The binding site on CyaY, an iron-sulfur cluster assembly protein from Burkholderiales, poses a problem of mixed chemistry. An exposed tryptophan and several aliphatic side chains lie across a beta sheet and its neighboring helical turn, interspersed with polar and charged groups. A binder has to cover the greasy surface without leaving those groups stripped of water and short of partners.

Target sequence: MNDLPQTDYLSLADAMLSRVEAAADAVDIDSKREGSVLTLELDNDEKIIINLQAPLQELWLASKSGAHHFRYGAGQWLDTRSGLRFEDLVQQAVRQQGGPLLAPL

Starting minibinder, 92 residues: SDLEEKIVEGLEDLVDFVAEKKGPEDAKYVIILSVYVLEEVGFDVDGKKINSSKKSLRKLIKKLKKAEKEHPKFAEVARKIIKLLEEVIKKQ

Folding the sequences together gives this model.
């Protein structure tokens, strides 16, 4: 597996969380960043959690349907189980919990 | 290596289970403690394994029991992680 220098991982992971924040703001979904954790707060008080899991060089996504774990490779954050893109699984989680789709990530 | 892999798999399974059964807000506590646990078992900031042992895991368990007592919001998650670590030690 391709291990990144930690500074590269942190830069890429932080950039993806910033993209999620901007995409949520564009559709009036509130977000809150507390260190390594980004929480999306849907208007029905439901939440979606995204986290920089830095010791593993992963992103973690938690929603009402469960959790997914992503590693960076070939320009993409891919689910370690399914190979699906982070962007697609975040949108799926938002839709499943009744929110408007995020602006394109 | 085998020890760390079992811990990672267990934590990933736990966060998945808690998110599905209790919701993402409760899973957030698993996520936060998972960062702490992974740092303590020898994953450094570069994501490379260092070393772990039964002795270091028992020390981590002791720290988690103290955190459980001091931080009630984390207590249930801490107990689940302690059980995971104890099972991993037992299977060595």
């Amino acid at each position: 597996m391709n291990d990144l220098p930690q500074t590269d991982y942190l830069s890429l992971a932080d950039a993806m969380l910033s993209r999620v924040e901007a995409a949520a703001d564009a559709v009036d979904i509130d977000s809150k960043r507390e260190g390594s954790v980004l929480t999306l707060e849907l208007d029905n008080d439901e939440k979606i959690i995204i986290n920089l899991q830095a010791p593993l060089q992963e992103l973690w996504l938690a929603s009402k349907s469960g959790a997914h774990h992503f590693r960076y490779g070939a320009g993409q954050w891919l689910d370690t189980r399914s190979g699906l893109r982070f962007e697609d699984l975040v949108q799926q989680a938002v839709r499943q919990q009744g929110g408007p789709l995020l602006a394109p990530l | 290596s085998d020890l760390e892999e079992k811990i990672v798999e267990g934590l990933e399974d736990l966060v998945d289970f808690v998110a599905e059964k209790k919701g993402p807000e409760d899973a957030k506590y698993v996520i936060i403690l998972s960062v702490y646990v992974l740092e303590e078992v020898g994953f450094d900031v570069d994501g490379k394994k260092i070393n772990s042992s039964k002795k270091s895991l028992r020390k981590l368990i002791k720290k988690l029991k103290k955190a459980e007592k001091e931080h009630p919001k984390f207590a249930e998650v801490a107990r689940k992680i302690i059980k995971l670590l104890e099972e991993v030690i037992k299977k060595q």

Nothing here was measured: all structures and outcomes were computational predictions.

The starting design met the target with its first two helices and a loop. Each variant was built on the running best, initially this design, and compared with it.

## Variant 1: E12L, V15I, D44G

The combination of E12L, V15I and D44G ranked far lower than the start. On binder helix 1, Glu12 had rested against the target's Trp60 and His69, close to the like charge of Glu58, while Val15 had touched target Trp60 and Ala67. Loop residue Asp44 had no consistent partner. The variant could not be placed reliably, so any benefit from removing the repulsion was hidden.

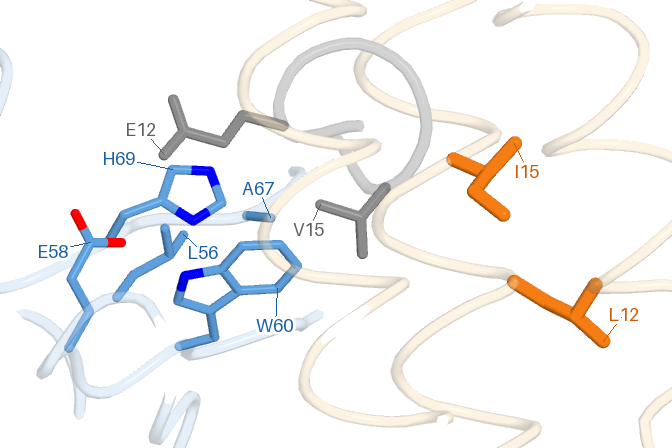
E12L and V15I are overlaid on the earlier pose near target Glu58, Trp60, Ala67 and His69, with old side chains gray, new ones orange and target residues blue. These views use one predicted model apiece and draw its polar contacts as dashes; the text counts only contacts that most of the models share.

## Variant 2: D16T, K28F

Together, D16T and K28F were predicted to impair binding severely. Asp16 on helix 1 had hydrogen-bonded to the backbone of target Ala67, and Lys28 on helix 2 had lain across target Val37 and Ile49. No dependable binding mode remained. Threonine may have been too short to reach the backbone, or the rigid ring may have fitted less well than a flexible lysine.

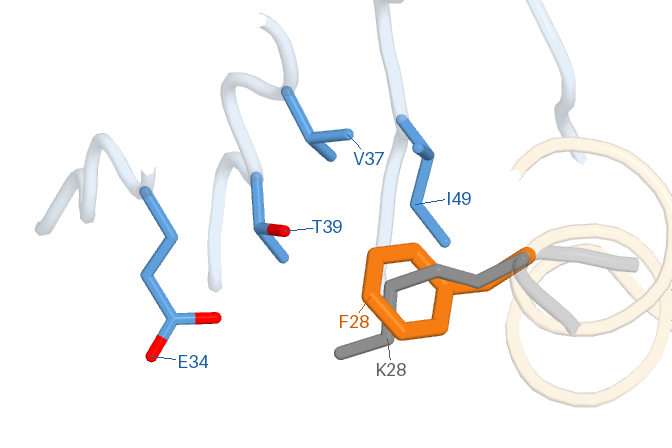
K28F is shown with target Glu34, Val37, Thr39 and Ile49.

## Variant 3: K28V, F43M

The calculation strongly disfavored K28V with F43M and found no convincing complex. Lys28 had covered target Val37 and Ile49, and loop residue Phe43 had met target Leu56. Both replacements were hydrophobic, suggesting that at least one position needed a particular reach or shape as well as nonpolar surface.

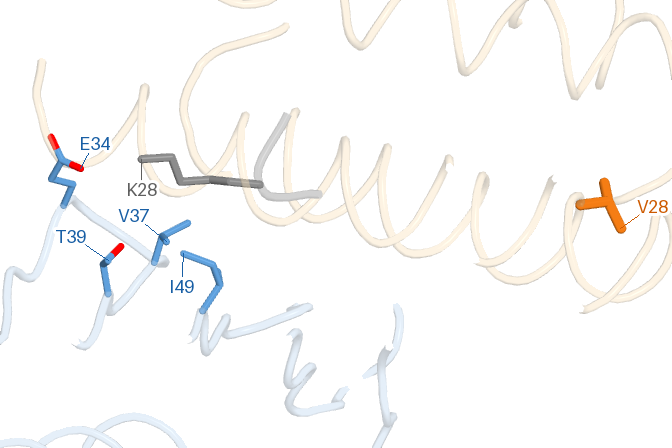
K28V is superimposed on the earlier pose beside target Glu34, Val37, Thr39 and Ile49.

## Variant 4: D44I, G47A

With D44I and G47A in the loop, predicted binding was sharply reduced and placement became uncertain. The old contacts did not explain this, since Asp44 had no lasting partner and Gly47 only grazed target Gln6 and Gln57. Aspartate and glycine both suit turns, so the loop's shape may have suffered.

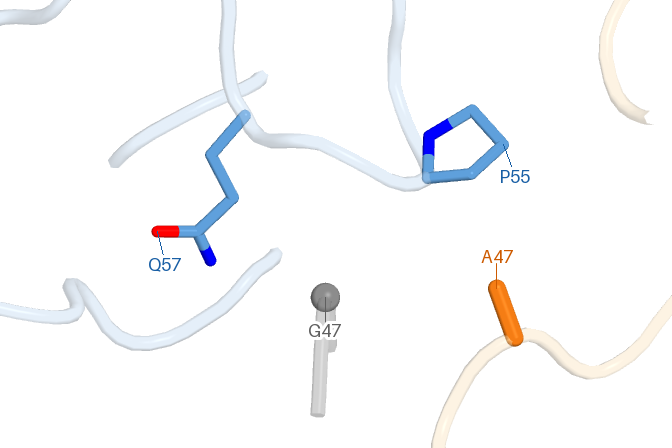
G47A is laid onto the earlier pose near target Pro55 and Gln57.

## Variant 5: V8I, V15S, A19M

The variant carrying V8I, V15S and A19M was expected to be a much weaker binder. Along helix 1, Val8 had contacted target Leu56, Val15 target Trp60 and Ala67, and Ala19 target Gly66. Serine offered less nonpolar surface and methionine may have crowded a close approach, but without a reliable structure neither could be blamed individually.

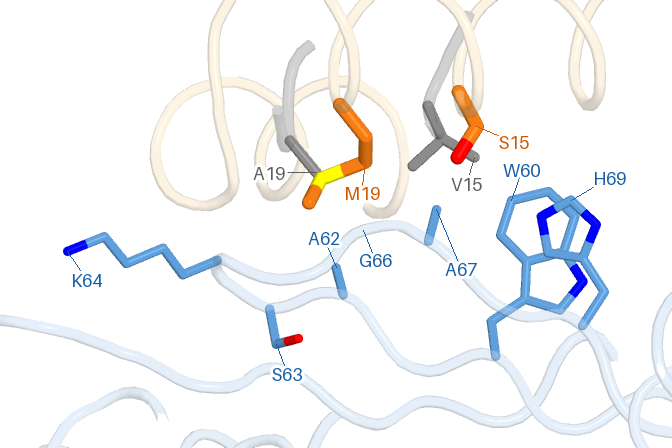
A19M and V15S appear with target Trp60, Gly66, Ala67 and nearby residues.

## Variant 6: D46T, G47V

Substitutions D46T and G47V ranked far lower. Both original loop residues had brushed target Gln6, and Gly47 also Gln57, whereas neither replacement held a contact. The binder shifted, separating its Val15 and Asp16 from target Ala67 and its Pro24 from target Lys64. Beta-branched residues in this loop apparently disturbed distant parts of the interface.

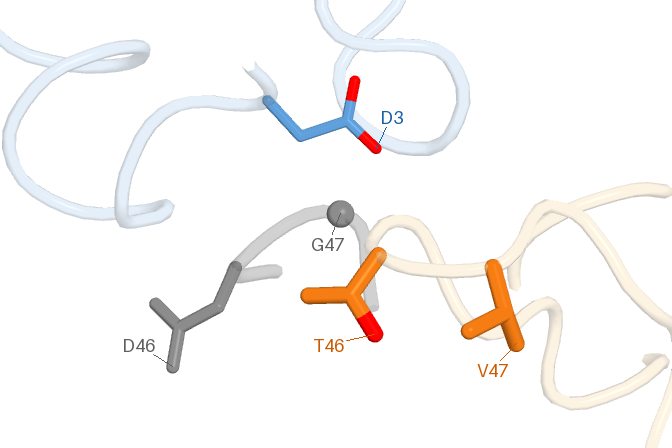
G47V and D46T are shown with target Asp3, with the old binder laid onto the new pose.

## Variant 7: S34Q, V45S, K48H

Predicted binding was greatly reduced by S34Q, V45S and K48H, and the complex was poorly defined. Ser34 on helix 2 had sat against target Trp60. In the loop, the backbone of Val45 had hydrogen-bonded to target Gln6, and Lys48 had no regular contact. Serine could in principle keep a backbone bond, making crowding by Gln34 a plausible but unproven cause.

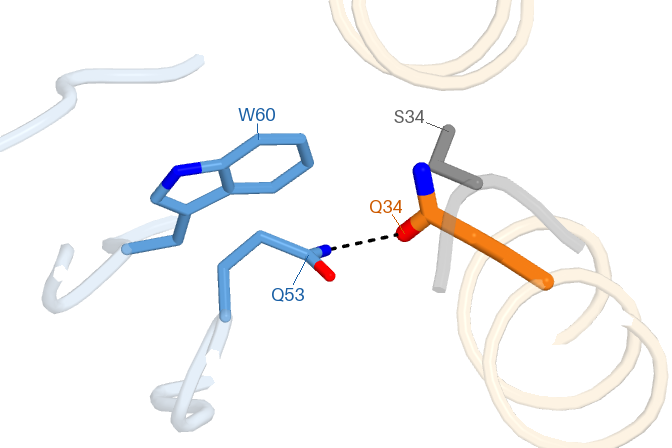
S34Q is drawn beside target Gln53 and Trp60.

## Variant 8: L38K, F43K, G47A

The set L38K, F43K and G47A was heavily disfavored, with no trustworthy placement. Leu38 on helix 2 had covered target Gln53, Pro55 and Leu56, sharing the last with binder Phe43. Burying two charges on that largely nonpolar patch would probably be costly, although the loss of the peripheral Gly47 may also have mattered.

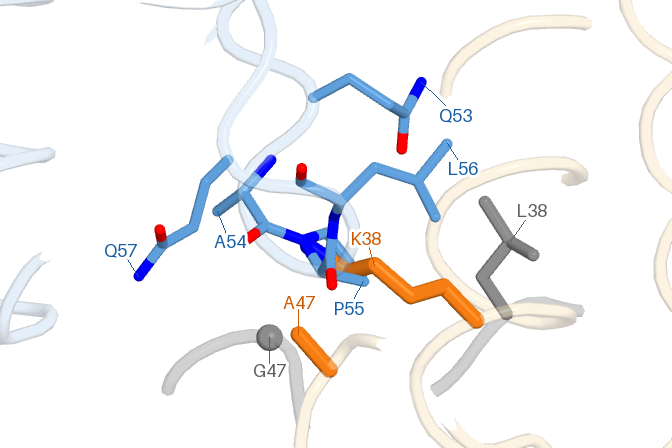
L38K and G47A are overlaid on the earlier pose near target Gln53 through Gln57.

## Variant 9: V35E, F43Y

The pair V35E and F43Y was predicted to improve binding, and this variant became the running best. Val35 on helix 2 had touched target Pro55. Glu35 kept that contact, reached target Gln53 and hydrogen-bonded to target Ser36. Tyr43 preserved the ring against target Leu56 and extended to Pro55, while binder Lys28 gained a salt bridge to target Glu34. Both substitutions seemed to add a polar tip without sacrificing packing, but their contributions could not be separated.

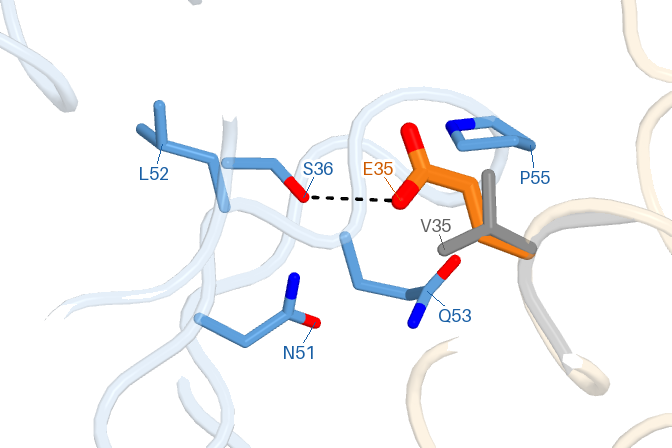
V35E is shown among target Ser36, Asn51, Gln53 and Pro55.

## Variant 10: E12K, V15P, A27K

Adding E12K, V15P and A27K gave a variant that ranked far below the new running best and could not be positioned with confidence. Glu12 and Val15 had both contacted target Trp60, and Ala27 on helix 2 had just reached target Ala62. Proline probably disrupted helix 1, and Lys27 may have lacked room, so the result said little about Lys12 alone.

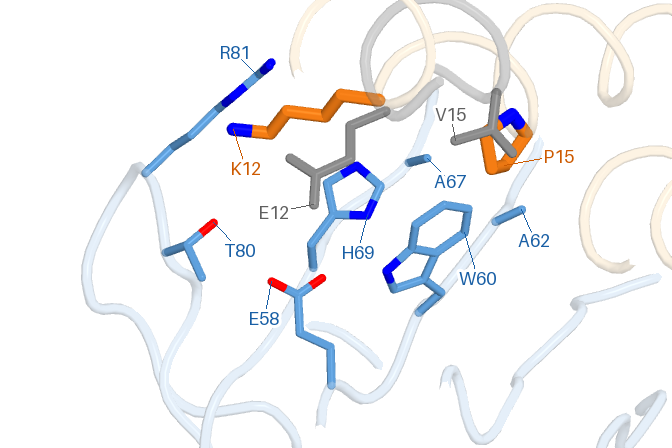
E12K and V15P are superimposed on the earlier pose with target Glu58, Trp60, Ala67 and His69.

## Variant 11: V15M, E20L, S34V

A much weaker binder was expected from V15M, E20L and S34V. Met15 stayed on target Trp60 but exchanged Ala67 for His69. On helix 1, Leu20 settled against target Ser65, in a stretch that Glu20 had only skimmed, and on helix 2 Val34 retained the Trp60 contact. However, binder Lys28 lost target Val37, and binder Ile31 lost target Ile49 and Trp60. The substitutions may have lifted helix 2 off the sheet.

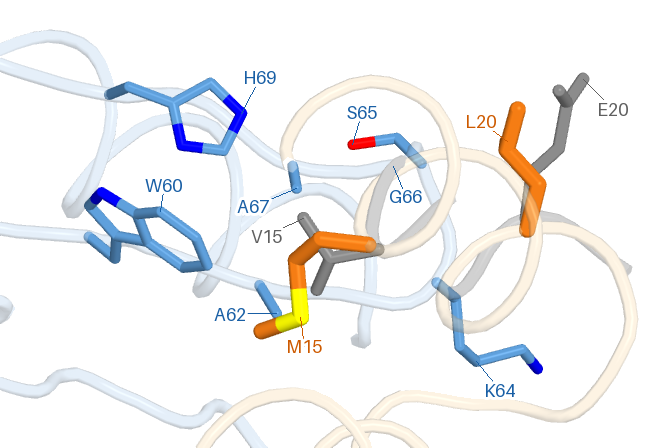
V15M and E20L appear with target Trp60, Ser65, Ala67 and His69.

## Variant 12: V15I, E25D

The calculation strongly disfavored V15I with E25D. Ile15 kept valine's contacts with target Trp60 and Ala67, and Asp25 on helix 2 added a salt bridge to its existing partner, target Lys47. Binder Lys28 also gained a hydrogen bond to target Thr39. Meanwhile, binder Ile31 left target Trp60, and binder Glu35 lost target Ser36 and Gln53. The polar gains apparently failed to offset those losses.

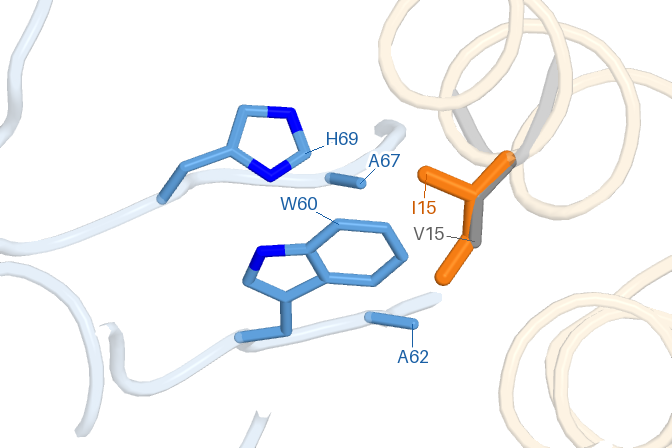
V15I is drawn with target Trp60, Ala62, Ala67 and His69.

## Variant 13: D16A, S34R

Combining D16A and S34R was predicted to impair binding greatly, leaving no credible arrangement. Alanine removed the carboxylate that had bonded to the backbone of target Ala67. Arginine put a long, charged side chain where a small serine had fitted against target Trp60. Either could have been responsible.

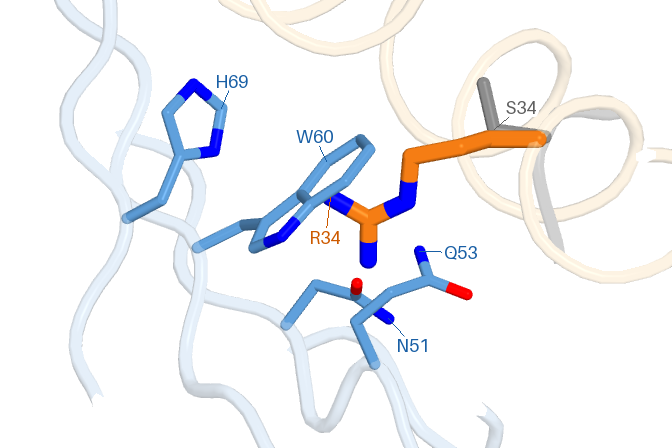
S34R is laid onto the earlier pose near target Asn51, Gln53, Trp60 and His69.

## Variant 14: E12D, E35V

With E12D and the reversion E35V, the design ranked far lower. The shorter Asp12 hydrogen-bonded to target His69 and paired with Arg81 but no longer touched Trp60. Val35 gave up the bond to target Ser36 and only grazed Gln53 and Pro55. Binder Asp16 and Ser34 gained polar links to target Arg81 and Gln53, respectively, while binder Val15 lost target Ala67 and binder Ile31 lost target Ile49. Again, new polar contacts seemed a poor trade for packing.

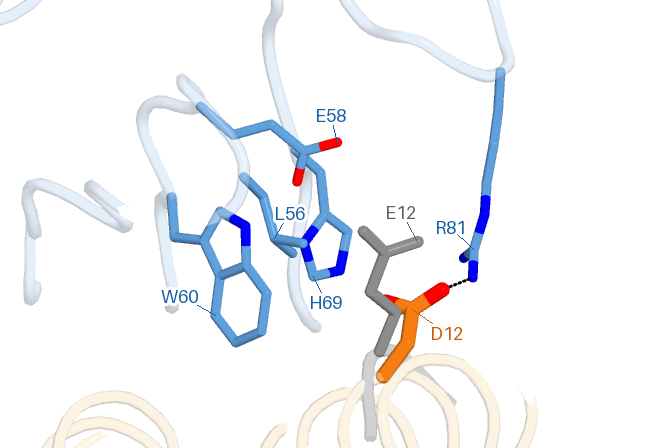
E12D is shown with target Glu58, Trp60, His69 and Arg81.

## Variant 15: V15F, E35S, G47T

After V15F, E35S and G47T, predicted binding was essentially unchanged, and the substitutions were not carried forward. Phe15 spread beyond target Trp60 and Ala67 to Leu61, Ala62 and His69. Ser35 replaced the glutamate's contacts with a hydrogen bond to target Gln53, and position 47 still had no stable partner.

Binder Asp16 switched from target Ala67 to His69 and Arg81, and binder Pro24 reached target Ile49, but binder Ala19 and Lys28 lost target Gly66 and Glu34, respectively. Gains and losses may have cancelled. Bulk alone was therefore unlikely to explain the earlier results at position 15.

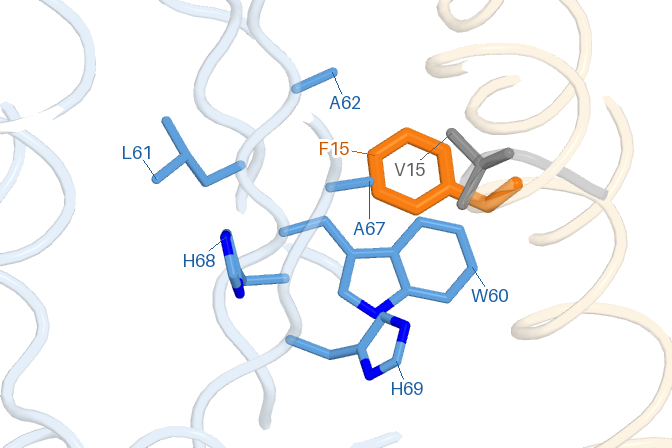
V15F appears with target Trp60, Leu61, Ala62, Ala67 and His69.

## Variant 16: D2K, E12K, I31M

The calculation favored D2K, E12K and I31M, and all three were kept. Lys12 turned the like-charge encounter with target Glu58 into a salt bridge while retaining Trp60 and His69. On helix 2, Met31 kept isoleucine's contacts with target Ile49, Asn51 and Trp60, added Ala62 and made a backbone hydrogen bond to Gln53. Position 2 on helix 1 had no persistent contact before or after.

Binder Lys28 lost its bridge to target Glu34, and binder Glu35 and Leu38 drew away from target Gln53. Better charge matching and methionine's flexible reach plausibly outweighed this, though neither was tested alone.

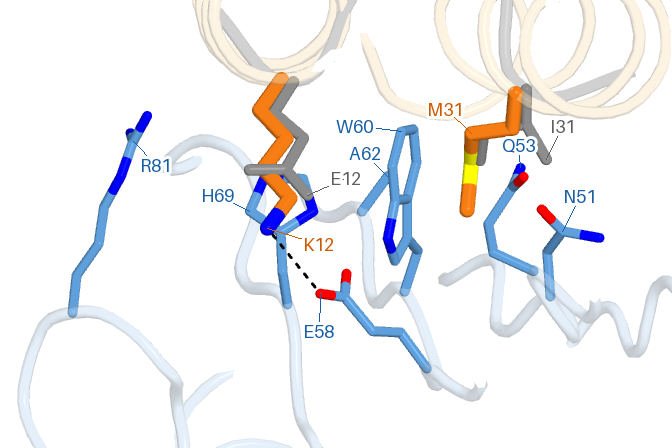
I31M and E12K are shown with target Asn51, Gln53, Glu58, Trp60, Ala62 and His69.

## What the predictions favored

The best design overall was variant 16, carrying D2K, E12K, I31M, V35E and F43Y.

Final sequence: SKLEEKIVEGLKDLVDFVAEKKGPEDAKYVMILSEYVLEEVGYDVDGKKINSSKKSLRKLIKKLKKAEKEHPKFAEVARKIIKLLEEVIKKQ

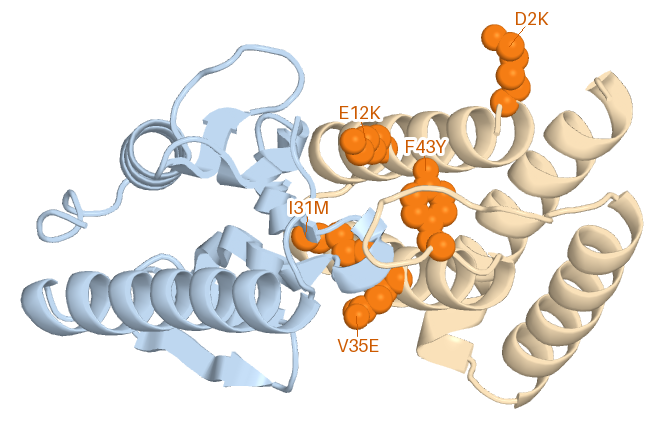
The final complex is shown with the target pale blue, the binder pale orange and side chains that differ from the start as orange spheres.

The predictions favored a binder that surrounded target Trp60 with the aliphatic stem of Lys12, a hydrophobic residue at 15, methionine at 31 and a small serine at 34. A second patch, target Pro55 and Leu56, was covered by binder Val8, Leu38 and an aromatic ring at 43. Binder Lys28 lay across target Val37 and Ile49, while compact Ala19 and Pro24 sat near target Gly66 and Lys64.

Around this packing, the favored design paired Lys12 with target Glu58, Glu9 and Asp13 with target Arg81, and Glu25 with target Lys47. Its Asp16 and Glu35 hydrogen-bonded to the target's Ala67 backbone and Ser36, respectively.

Because substitutions always came in groups, the warnings remained inferences. The predictions argued against proline in helix 1, lysines at 38 and 43, larger residues at 34, replacing Asp16 or Lys28, and changing several residues at once between 44 and 48. They also disfavored gaining polar contacts at the cost of position 31's hold on target Ile49 and Trp60.